The target is ureidoglycolate hydrolase from Streptophytina, or possibly one domain of it: MRLRDRPLGFNRITHHARVTQCLGAVGGQPWFLGVAPPSLVQGDGGDDDDEGVQRGAAGQRYRPPEPGAVRVFVMEGAVVVKLHAGTWHAGPLFAQPCMDFFNLELQDTNVVDHTTHNFAQSDGAVFEIEDAHS

The starting design is a 66-residue minibinder: GVVHMQIGDELVTLKITNEDDNTVTFELTGKSKYKVRIIIEKKGDLLIETFEINGIKYKLIEPAEN

This is the structural model for those sequences.
Amino acid sequence: MRLRDRPLGFNRITHHARVTQCLGAVGGQPWFLGVAPPSLVQGDGGDDDDEGVQRGAAGQRYRPPEPGAVRVFVMEGAVVVKLHAGTWHAGPLFAQPCMDFFNLELQDTNVVDHTTHNFAQSDGAVFEIEDAHS
Amino acid sequence: GVVHMQIGDELVTLKITNEDDNTVTFELTGKSKYKVRIIIEKKGDLLIETFEINGIKYKLIEPAEN
């Protein structure tokens, strides 16, 4: 991926239902990723815990991530981030004008499987990353 | 199968070049400015043993909460 103009802030976060994703920067310059734990709900539905449960693009059941569960990671050097299916992520974000990334998605289907949650809509929340010095 | 990977401005195809009872090796075998070799363990949750691009081994990081 060749990415441009990815400012250090986000209000949306995405998970993939069935894909493990490996993401890293070519050249090892610093970049940031917002991450929240998976919130997939197991079961067939219709149980006592269905309050707040939503369905994603691949039919998976999940609860929206809490704003307080979001953590921002900084990556630098020869590192690759492995995101298991269901893990929420926002980014990559960076201070440089342009960065090259490698992106590997290990999937077993051809269906659309990414689901986006909007924190600005649900919680009035926007995340700003303070390490904008480059 | 066949695995596709985006690297910078290229979309590359990785092919299986080796497979034994424990691991599968994916490599970019076509023409590219990149050389890619990824070794994945067959058992478990896609445990990546090696992730190498242009002779550089990348350190795998998994977020704390999985």

The site is mostly strand. The binder's first strand and the following loop make backbone hydrogen bonds with target Met1, Arg2, Phe101 and Asn103, while its sixth strand pairs with target Ala78, Val80 and Lys82. Between them, binder side chains cover target Val80, Phe102 and Leu104.

All structures and binding changes here are computed predictions, not laboratory observations. Each candidate is made from the current lead, initially the starting design, and compared with it. Replacements are always in the binder, and the residues they touch belong to the target.

Is the Tyr34Met, Phe51Ile, Asn66Met candidate worth pursuing for binding? Tyr34 grazes target Val26, Phe51 packs on Val80 and Phe102, and Asn66 has no steady contact.

Result: No, it is predicted to bind worse. Ile51 leaves both partners for target Cys22, Met34 has no steady partner, and Met66 reaches Phe73. Reduced cover over Val80 and Phe102 may be responsible, though no replacement is isolated.

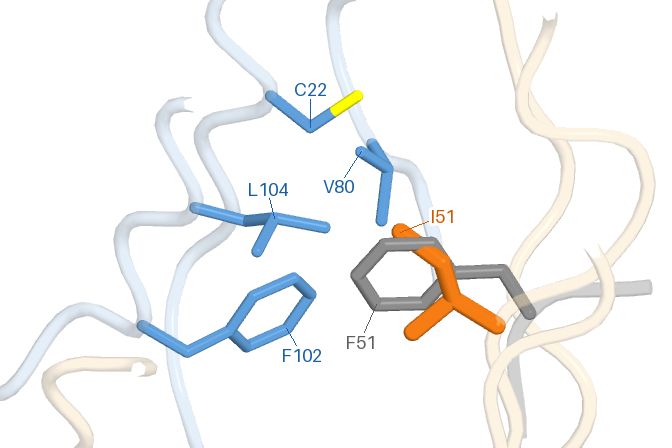
Phe51Ile near target Cys22, Val80, Phe102 and Leu104, with the old side chain gray, the new one orange and target residues blue. Throughout, dashed lines are the polar contacts of just the one model drawn; the text goes by what most predictions agree on, which may be fewer bonds.

Is Gln6Phe expected to bind the target worse? Gln6 packs on target Met1 and shares backbone hydrogen bonding with Asn103.

Result: No, about equally in the model. Phe6 keeps both interactions, which suggests that the backbone matters more here than the side chain. The lead is unchanged.

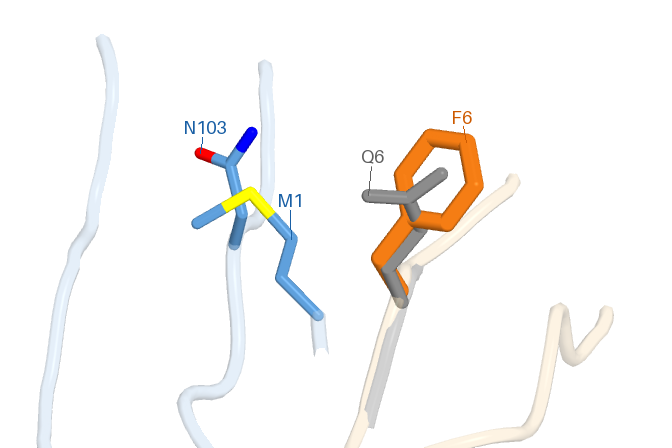
Gln6Phe beside target Met1 and Asn103.

Are Met5Ser, Tyr58Met and Glu62Leu worth making? Met5 packs on target Phe102 and Leu104, and Tyr58 on Ala78, Val79, Val80 and Phe102. Glu62 forms a salt bridge with Lys82 and a hydrogen bond with His84.

Result: Probably not; binding is predicted to fall sharply. The model cannot place this binder with confidence. Shrinking two side chains that cover Phe102 while removing a charge pair plausibly costs too much at once.

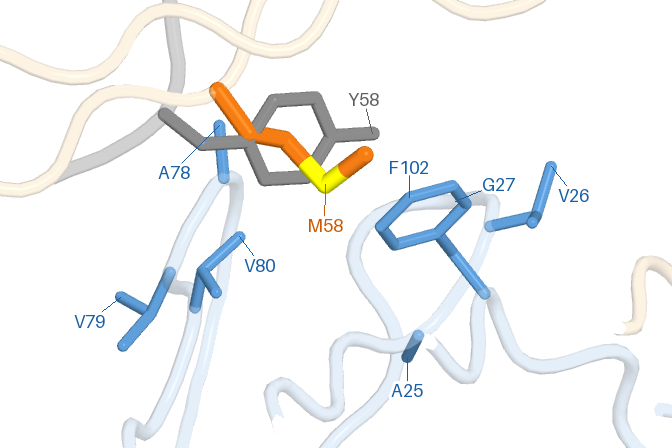
Tyr58Met with target Ala25 to Gly27, Ala78 to Val80, and Phe102.

Will Ile7Ala, Leu47Asp and Tyr58Ile let the binder engage more strongly? Ile7 and Tyr58 both touch target Phe102, Tyr58 also covers Ala78 to Val80, and Leu47 only brushes Lys82.

Result: No, less strongly, by prediction. Asp47 gains a salt bridge with Lys82 and Ala7 still touches Phe102, but Ile58 and the binder's Phe51 lose that ring. The new charge pair apparently cannot offset the disturbed hydrophobic packing.

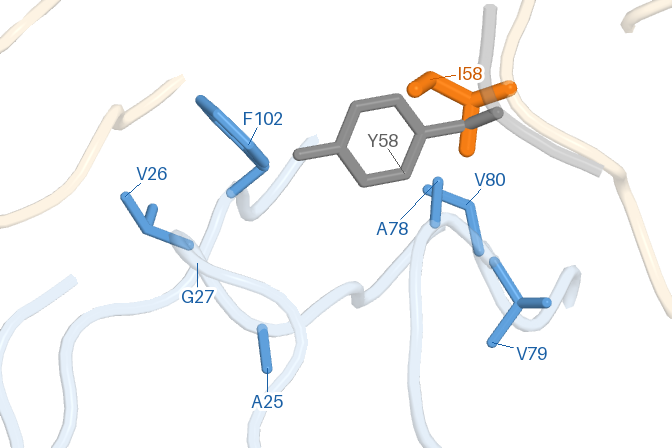
Tyr58Ile with target Ala25 to Gly27, Ala78 to Val80, and Phe102.

Is the Met5Asn, Ile7Leu, Leu60Phe candidate worth pursuing? Met5 and Ile7 share target Phe102, Met5 also reaches Leu104, and Leu60 lies on Val80 and Lys82.

Result: No, it is predicted to bind far worse, and no reliable complex emerges. Polar asparagine seems a poor match for Phe102 and Leu104, but the other two replacements may contribute.

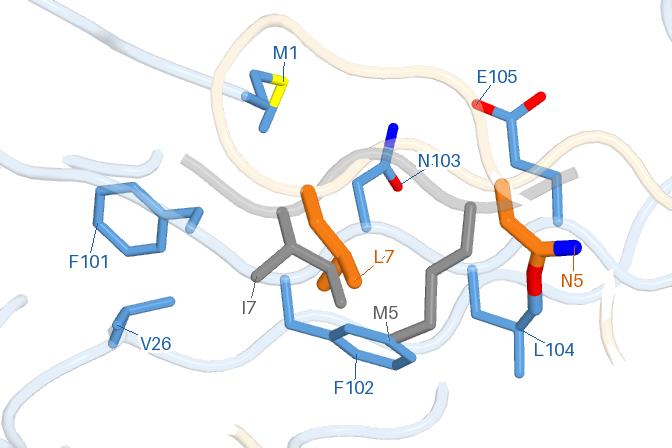
Met5Asn and Ile7Leu near target Met1, Val26 and Phe101 to Glu105.

Are Gln6Pro, Gly8Lys and Glu62Asp going to weaken predicted binding? The backbone of Gln6 bonds to target Asn103, and that of Gly8 to Met1, Arg2 and Phe101. Glu62 engages Lys82 and His84.

Result: Yes, the prediction is far worse, with no dependable binding geometry. Proline lacks the amide hydrogen used in strand pairing, and lysine adds bulk and positive charge near Arg2. Either could disrupt this edge, and the shorter Asp62 may also fall short of its partners.

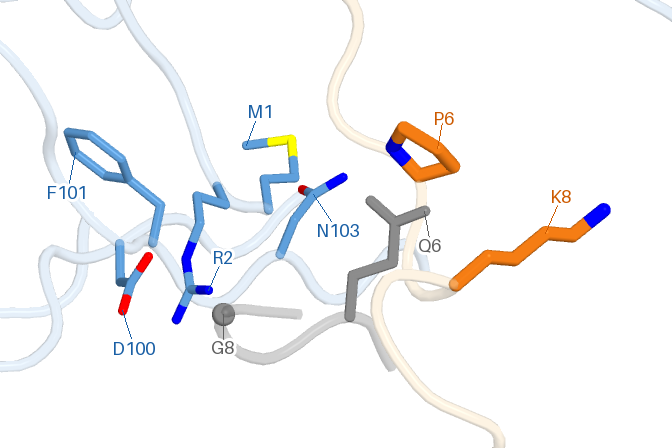
Gln6Pro and Gly8Lys, laid onto the earlier design's pose, near target Met1, Arg2, Asp100, Phe101 and Asn103.

What about Val3Leu, Gln6Asn and Leu60Arg: are they worth it? Val3 just reaches target Leu104 and Leu106, Gln6 contacts Met1 and Asn103, and Leu60 packs on Val80 and Lys82.

Result: Probably, yes. A gain in binding is predicted, and this candidate becomes the current lead. Leu3 packs on both leucines, while Asn6 keeps its backbone bonding but loses Met1, and Arg60 rests on Lys82. Binder Ile7 also gains target Val26, and Tyr58 bonds to the backbone of Gly27. Leucine's longer reach is a plausible, though unisolated, source of the gain.

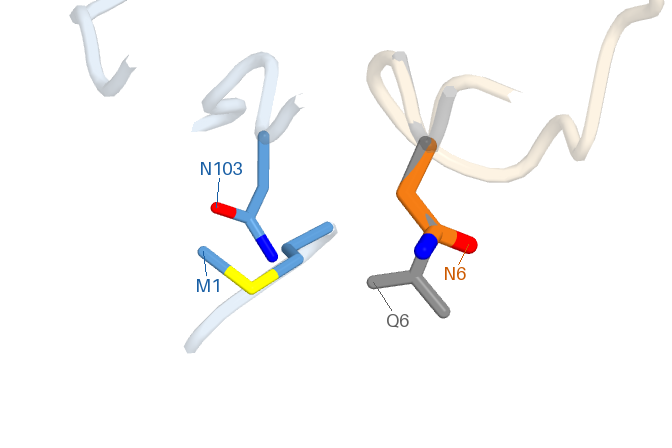
Gln6Asn beside target Met1 and Asn103.

Will Leu46Ala, Phe51Ile and Pro63Leu strengthen engagement? Leu46 packs on target Leu106 and bonds through backbone to Lys82. Phe51 covers Val80 and Phe102, and Pro63 touches Val35, Phe73 and Val81.

Result: No, predicted binding is about as strong, and the lead stays. Ala46 loses most of its contact, but Leu63 keeps those three partners. This time Ile51 holds Val80 and Phe102, so its effect seems to depend on its surroundings.

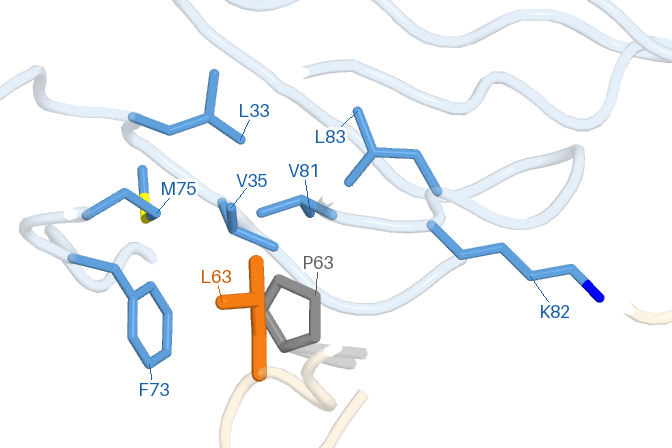
Pro63Leu among target Val35, Phe73, Val81 and their neighbours.

Is the Leu46Asn, Arg60Glu, Glu62Trp candidate worth pursuing? All three original residues contact target Lys82; Leu46 also touches Leu106, and Glu62 bonds to His84.

Result: Not for binding, which is predicted to be essentially unchanged. Asn46 loses steady contact, Glu60 and the binder's Glu49 form salt bridges with Lys82, and Trp62 packs on Lys82 and His84. Gains and losses may cancel around this lysine.

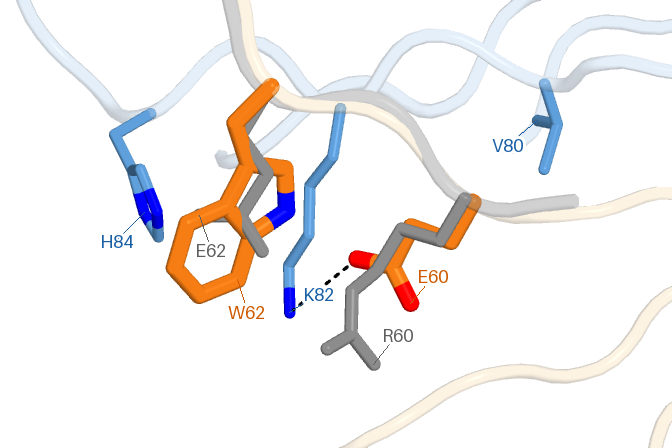
Arg60Glu and Glu62Trp with target Val80, Lys82 and His84.

Is Met5Ile expected to bind worse? Met5 lies against target Phe102 and Leu104.

Result: Yes, worse in the model. Ile5 keeps both partners, but binder Ile7 loses target Val26. The shorter, branched side chain may fit less well and shift the strand.

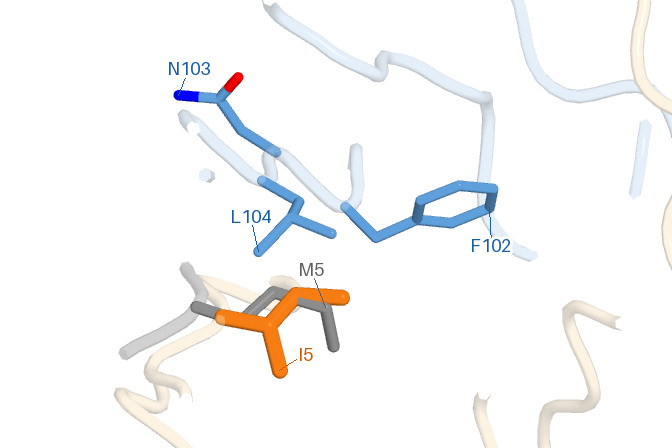
Met5Ile beside target Phe102, Asn103 and Leu104.

Is Ile56Met worth making? Ile56 makes only a glancing contact with target Ala78.

Result: Probably, yes. Binding is predicted to improve, making this the current lead. Met56 packs on Gly27 and Ala78, probably because its longer, flexible chain can reach both loops. Binder Glu49 also gains a salt bridge with target Lys82, and Phe51 gains Cys22.

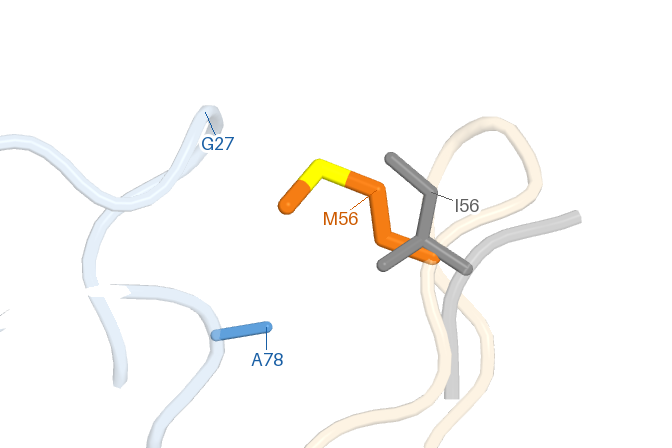
Ile56Met beside target Gly27 and Ala78.

Will Asn6Gln, Thr25Ile and Arg60Leu let the binder engage more strongly? Asn6 pairs with the backbone of target Asn103, and Thr25 has no steady contact. Arg60 packs on Val80 and Lys82, placing two positive charges close together.

Result: Yes, more strongly in the prediction, and this becomes the current lead. Restored Gln6 regains Met1 and adds a hydrogen bond to Asn103. Restored Leu60 keeps the packing without the repulsion, and binder Glu62 bridges to Lys82 again, although Lys59 loses its backbone bonds. Ile25 makes no steady contact. Charge relief and the extra bond are likely contributors, but their shares are unknown.

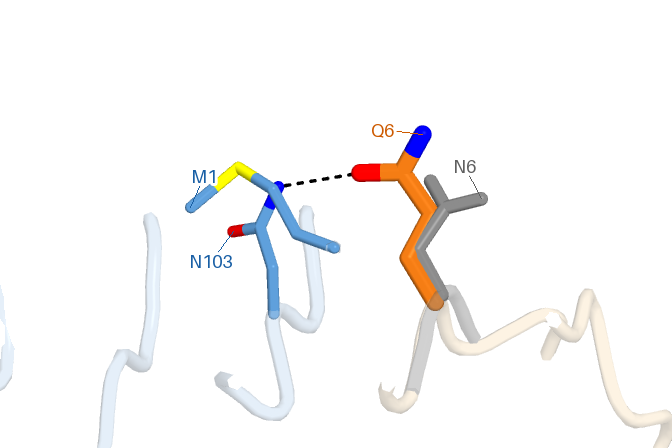
Asn6Gln beside target Met1 and Asn103.

Is the Leu3Ile, Met56Leu, Lys59Gln candidate worth pursuing? Leu3 packs on target Leu104, Met56 spans Gly27 and Ala78, and Lys59 skims Ala78 and Val80.

Result: Not for binding; the prediction is about the same. Ile3 keeps Leu104, Leu56 keeps only Gly27, and Gln59 stays marginal, while binder Tyr58 picks up target Ala25. These conservative replacements appear tolerated together, but the lead stays.

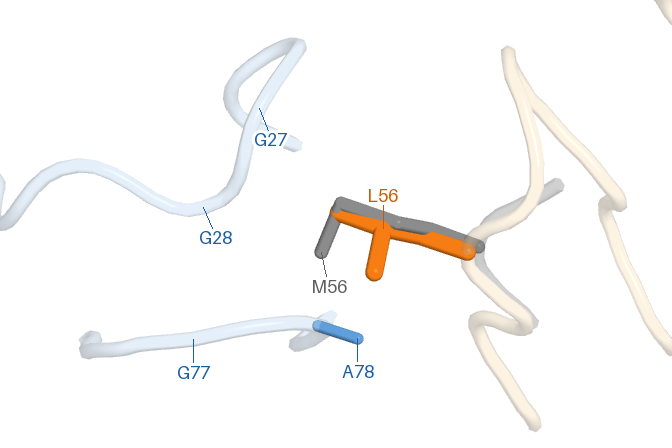
Met56Leu near target Gly27, Gly28, Gly77 and Ala78.

Are Asp9Ala, Ile53Gln and Leu60Trp expected to weaken binding? Asp9 forms a salt bridge with target Arg2, Ile53 packs on Phe102, and Leu60 covers Val80 and Lys82.

Result: Yes, predicted binding is far worse, and the binder's placement becomes uncertain. A polar group against Phe102 or a bulky ring at position 60 could be the cause; the lost salt bridge cannot be judged separately here.

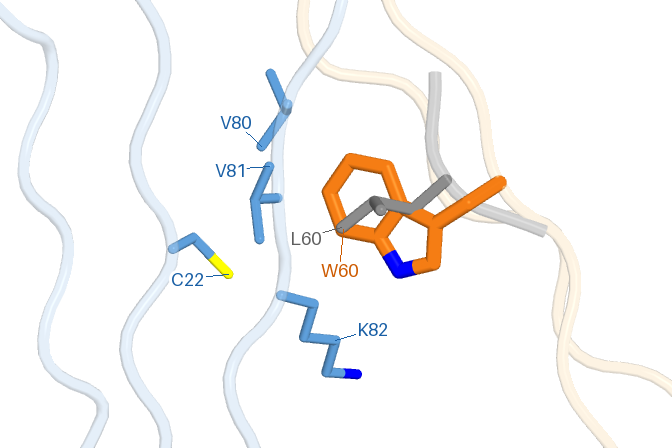
Leu60Trp near target Cys22, Val80, Val81 and Lys82.

Is Asp9Gly on its own worth making? Asp9 packs on target Arg2 and pairs with its charge.

Result: Not for binding; no real change is expected. Gly9 hardly contacts Arg2, so the salt bridge seems dispensable. This points toward positions 53 and 60 as the trouble in the previous candidate.

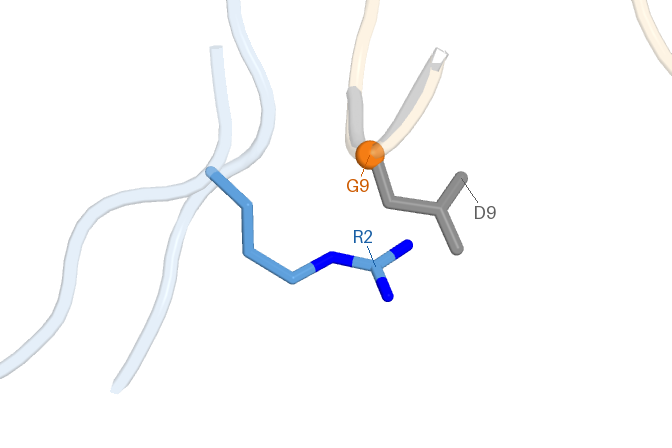
Asp9Gly beside target Arg2.

Will Met5Ile let the current lead engage more strongly? Met5 still packs on target Phe102 and Leu104, now in a binder carrying Met56 and Ile25.

Result: No, the model predicts much weaker engagement. Ile5 again keeps both partners and Ile7 again loses target Val26. Binder Gln6 also loses its extra bond to Asn103, although the sixth strand gains backbone bonds. The contacts hardly explain so large a drop, but two isolated comparisons now favor methionine.

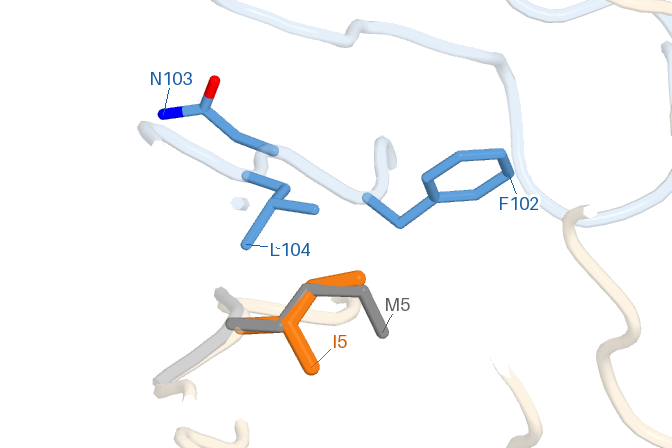
Met5Ile with target Phe102, Asn103 and Leu104.

Is the Tyr34Gln, Ile38Val, Leu60Met candidate worth pursuing? Tyr34 lightly touches target Arg2, Val26 and Asp100, Ile38 grazes Leu104, and Leu60 packs on Val80 and Lys82.

Result: No, it is predicted to bind worse. Met60 keeps its partners, but Gln34 and Val38 have no steady ones. Binder Gln6 loses its extra bond and Ile7 loses target Val26, so these peripheral residues may help position the first strand.

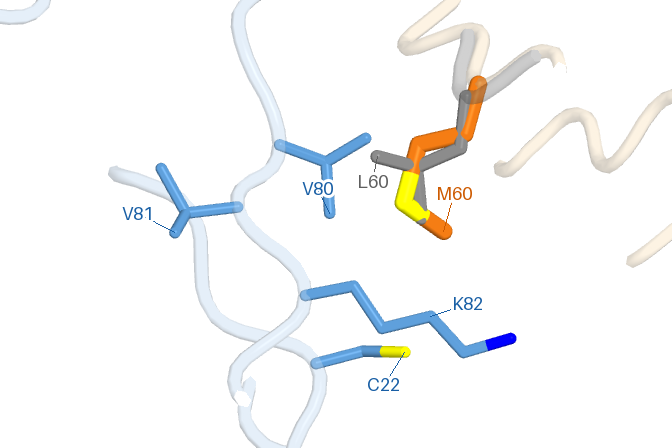
Leu60Met near target Cys22, Val80, Val81 and Lys82.

Are Phe51Val, Met56Gly and Tyr58Arg expected to bind worse? Phe51 covers target Cys22, Val80, Phe102 and Leu104, and Met56 touches Gly27 and Ala78. Tyr58 packs on Ala78 to Val80 and Phe102, and bonds to the backbone of Ala25 and Gly27.

Result: Yes, far worse in the model. Val51 retains only Phe102, and Gly56 loses steady contact. Arg58 keeps the packing partners and bonds to the backbone of Ala25 and Val26, but brings charge into a nonpolar patch. Lost hydrophobic bulk probably adds to that cost.

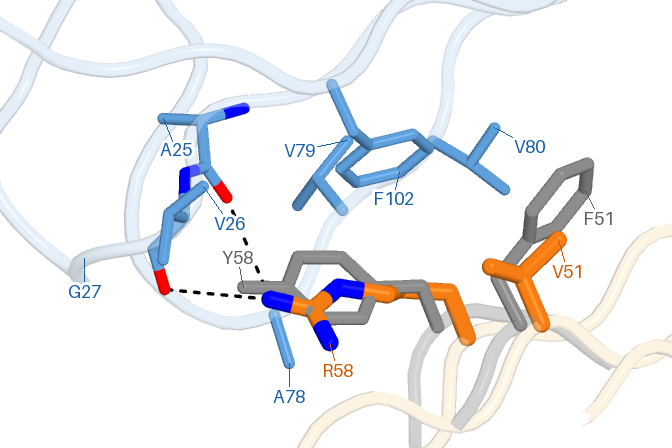
Tyr58Arg and Phe51Val with target Ala25 to Gly27, Ala78 to Val80, and Phe102.

Are Ile7Val, Ile53Arg and Leu60Ile worth making? Ile7 packs on target Val26 and Phe102, Ile53 on Phe102, and Leu60 on Val80 and Lys82.

Result: Probably not; predicted binding falls steeply, and the model settles on no trustworthy arrangement. Arginine against Phe102 is the likeliest cause, echoing glutamine at the same position, though neither is tried alone.

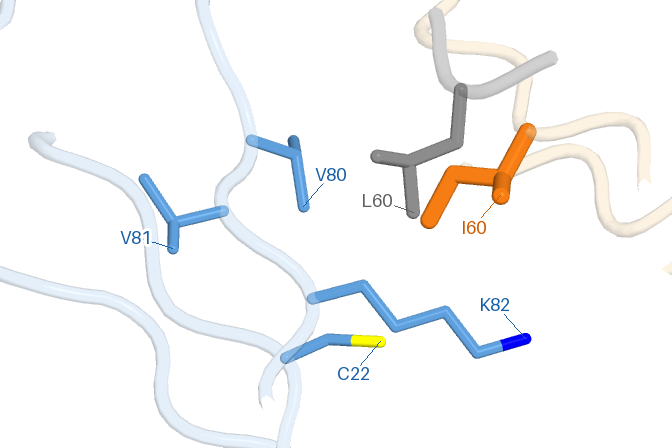
Leu60Ile near target Cys22, Val80, Val81 and Lys82.

The best design overall is the lead established by Asn6Gln, Thr25Ile and Arg60Leu: GVLHMQIGDELVTLKITNEDDNTVIFELTGKSKYKVRIIIEKKGDLLIETFEINGMKYKLIEPAEN

It differs from the start only by Val3Leu, Thr25Ile and Ile56Met, since positions 6 and 60 return to their original residues. It is predicted to bind far better than the start, with a confidently modelled interface.

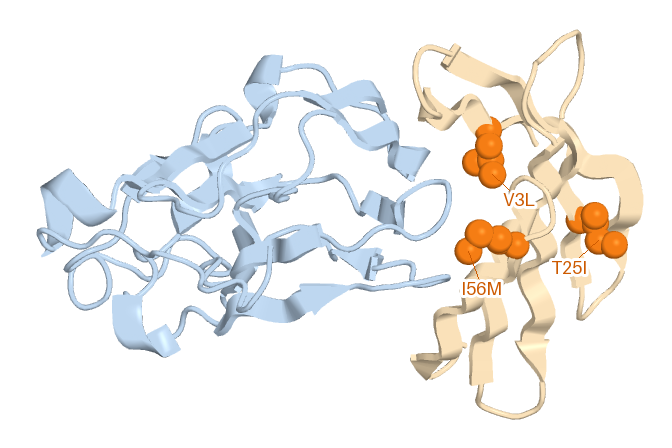
The final complex, with the target pale blue, the binder pale orange and side chains that differ from the start as orange spheres.

The predictions favor a hydrophobic cluster around target Phe102, Val80 and Leu104, supplied by binder Met5, Ile7, Phe51, Ile53 and Tyr58. The clearest preference is methionine over isoleucine at position 5. Tyrosine suits position 58, offering both packing and hydrogen bonds to the target's backbone. At the rim, the predictions favor leucine or isoleucine at position 3 for target Leu104, and methionine, or perhaps leucine, at 56 for the Gly27 loop.

They also favor intact backbone pairing at binder positions 6 and 8, with glycine kept at 8, and leucine at 60 with acidic Glu49 and Glu62 around target Lys82. The side chains at 6 and 9 have more freedom. On the evidence of combined replacements, the things to avoid are polar or charged residues facing Phe102, smaller side chains in the central cluster, proline in the first strand, and large rings or positive charge at position 60.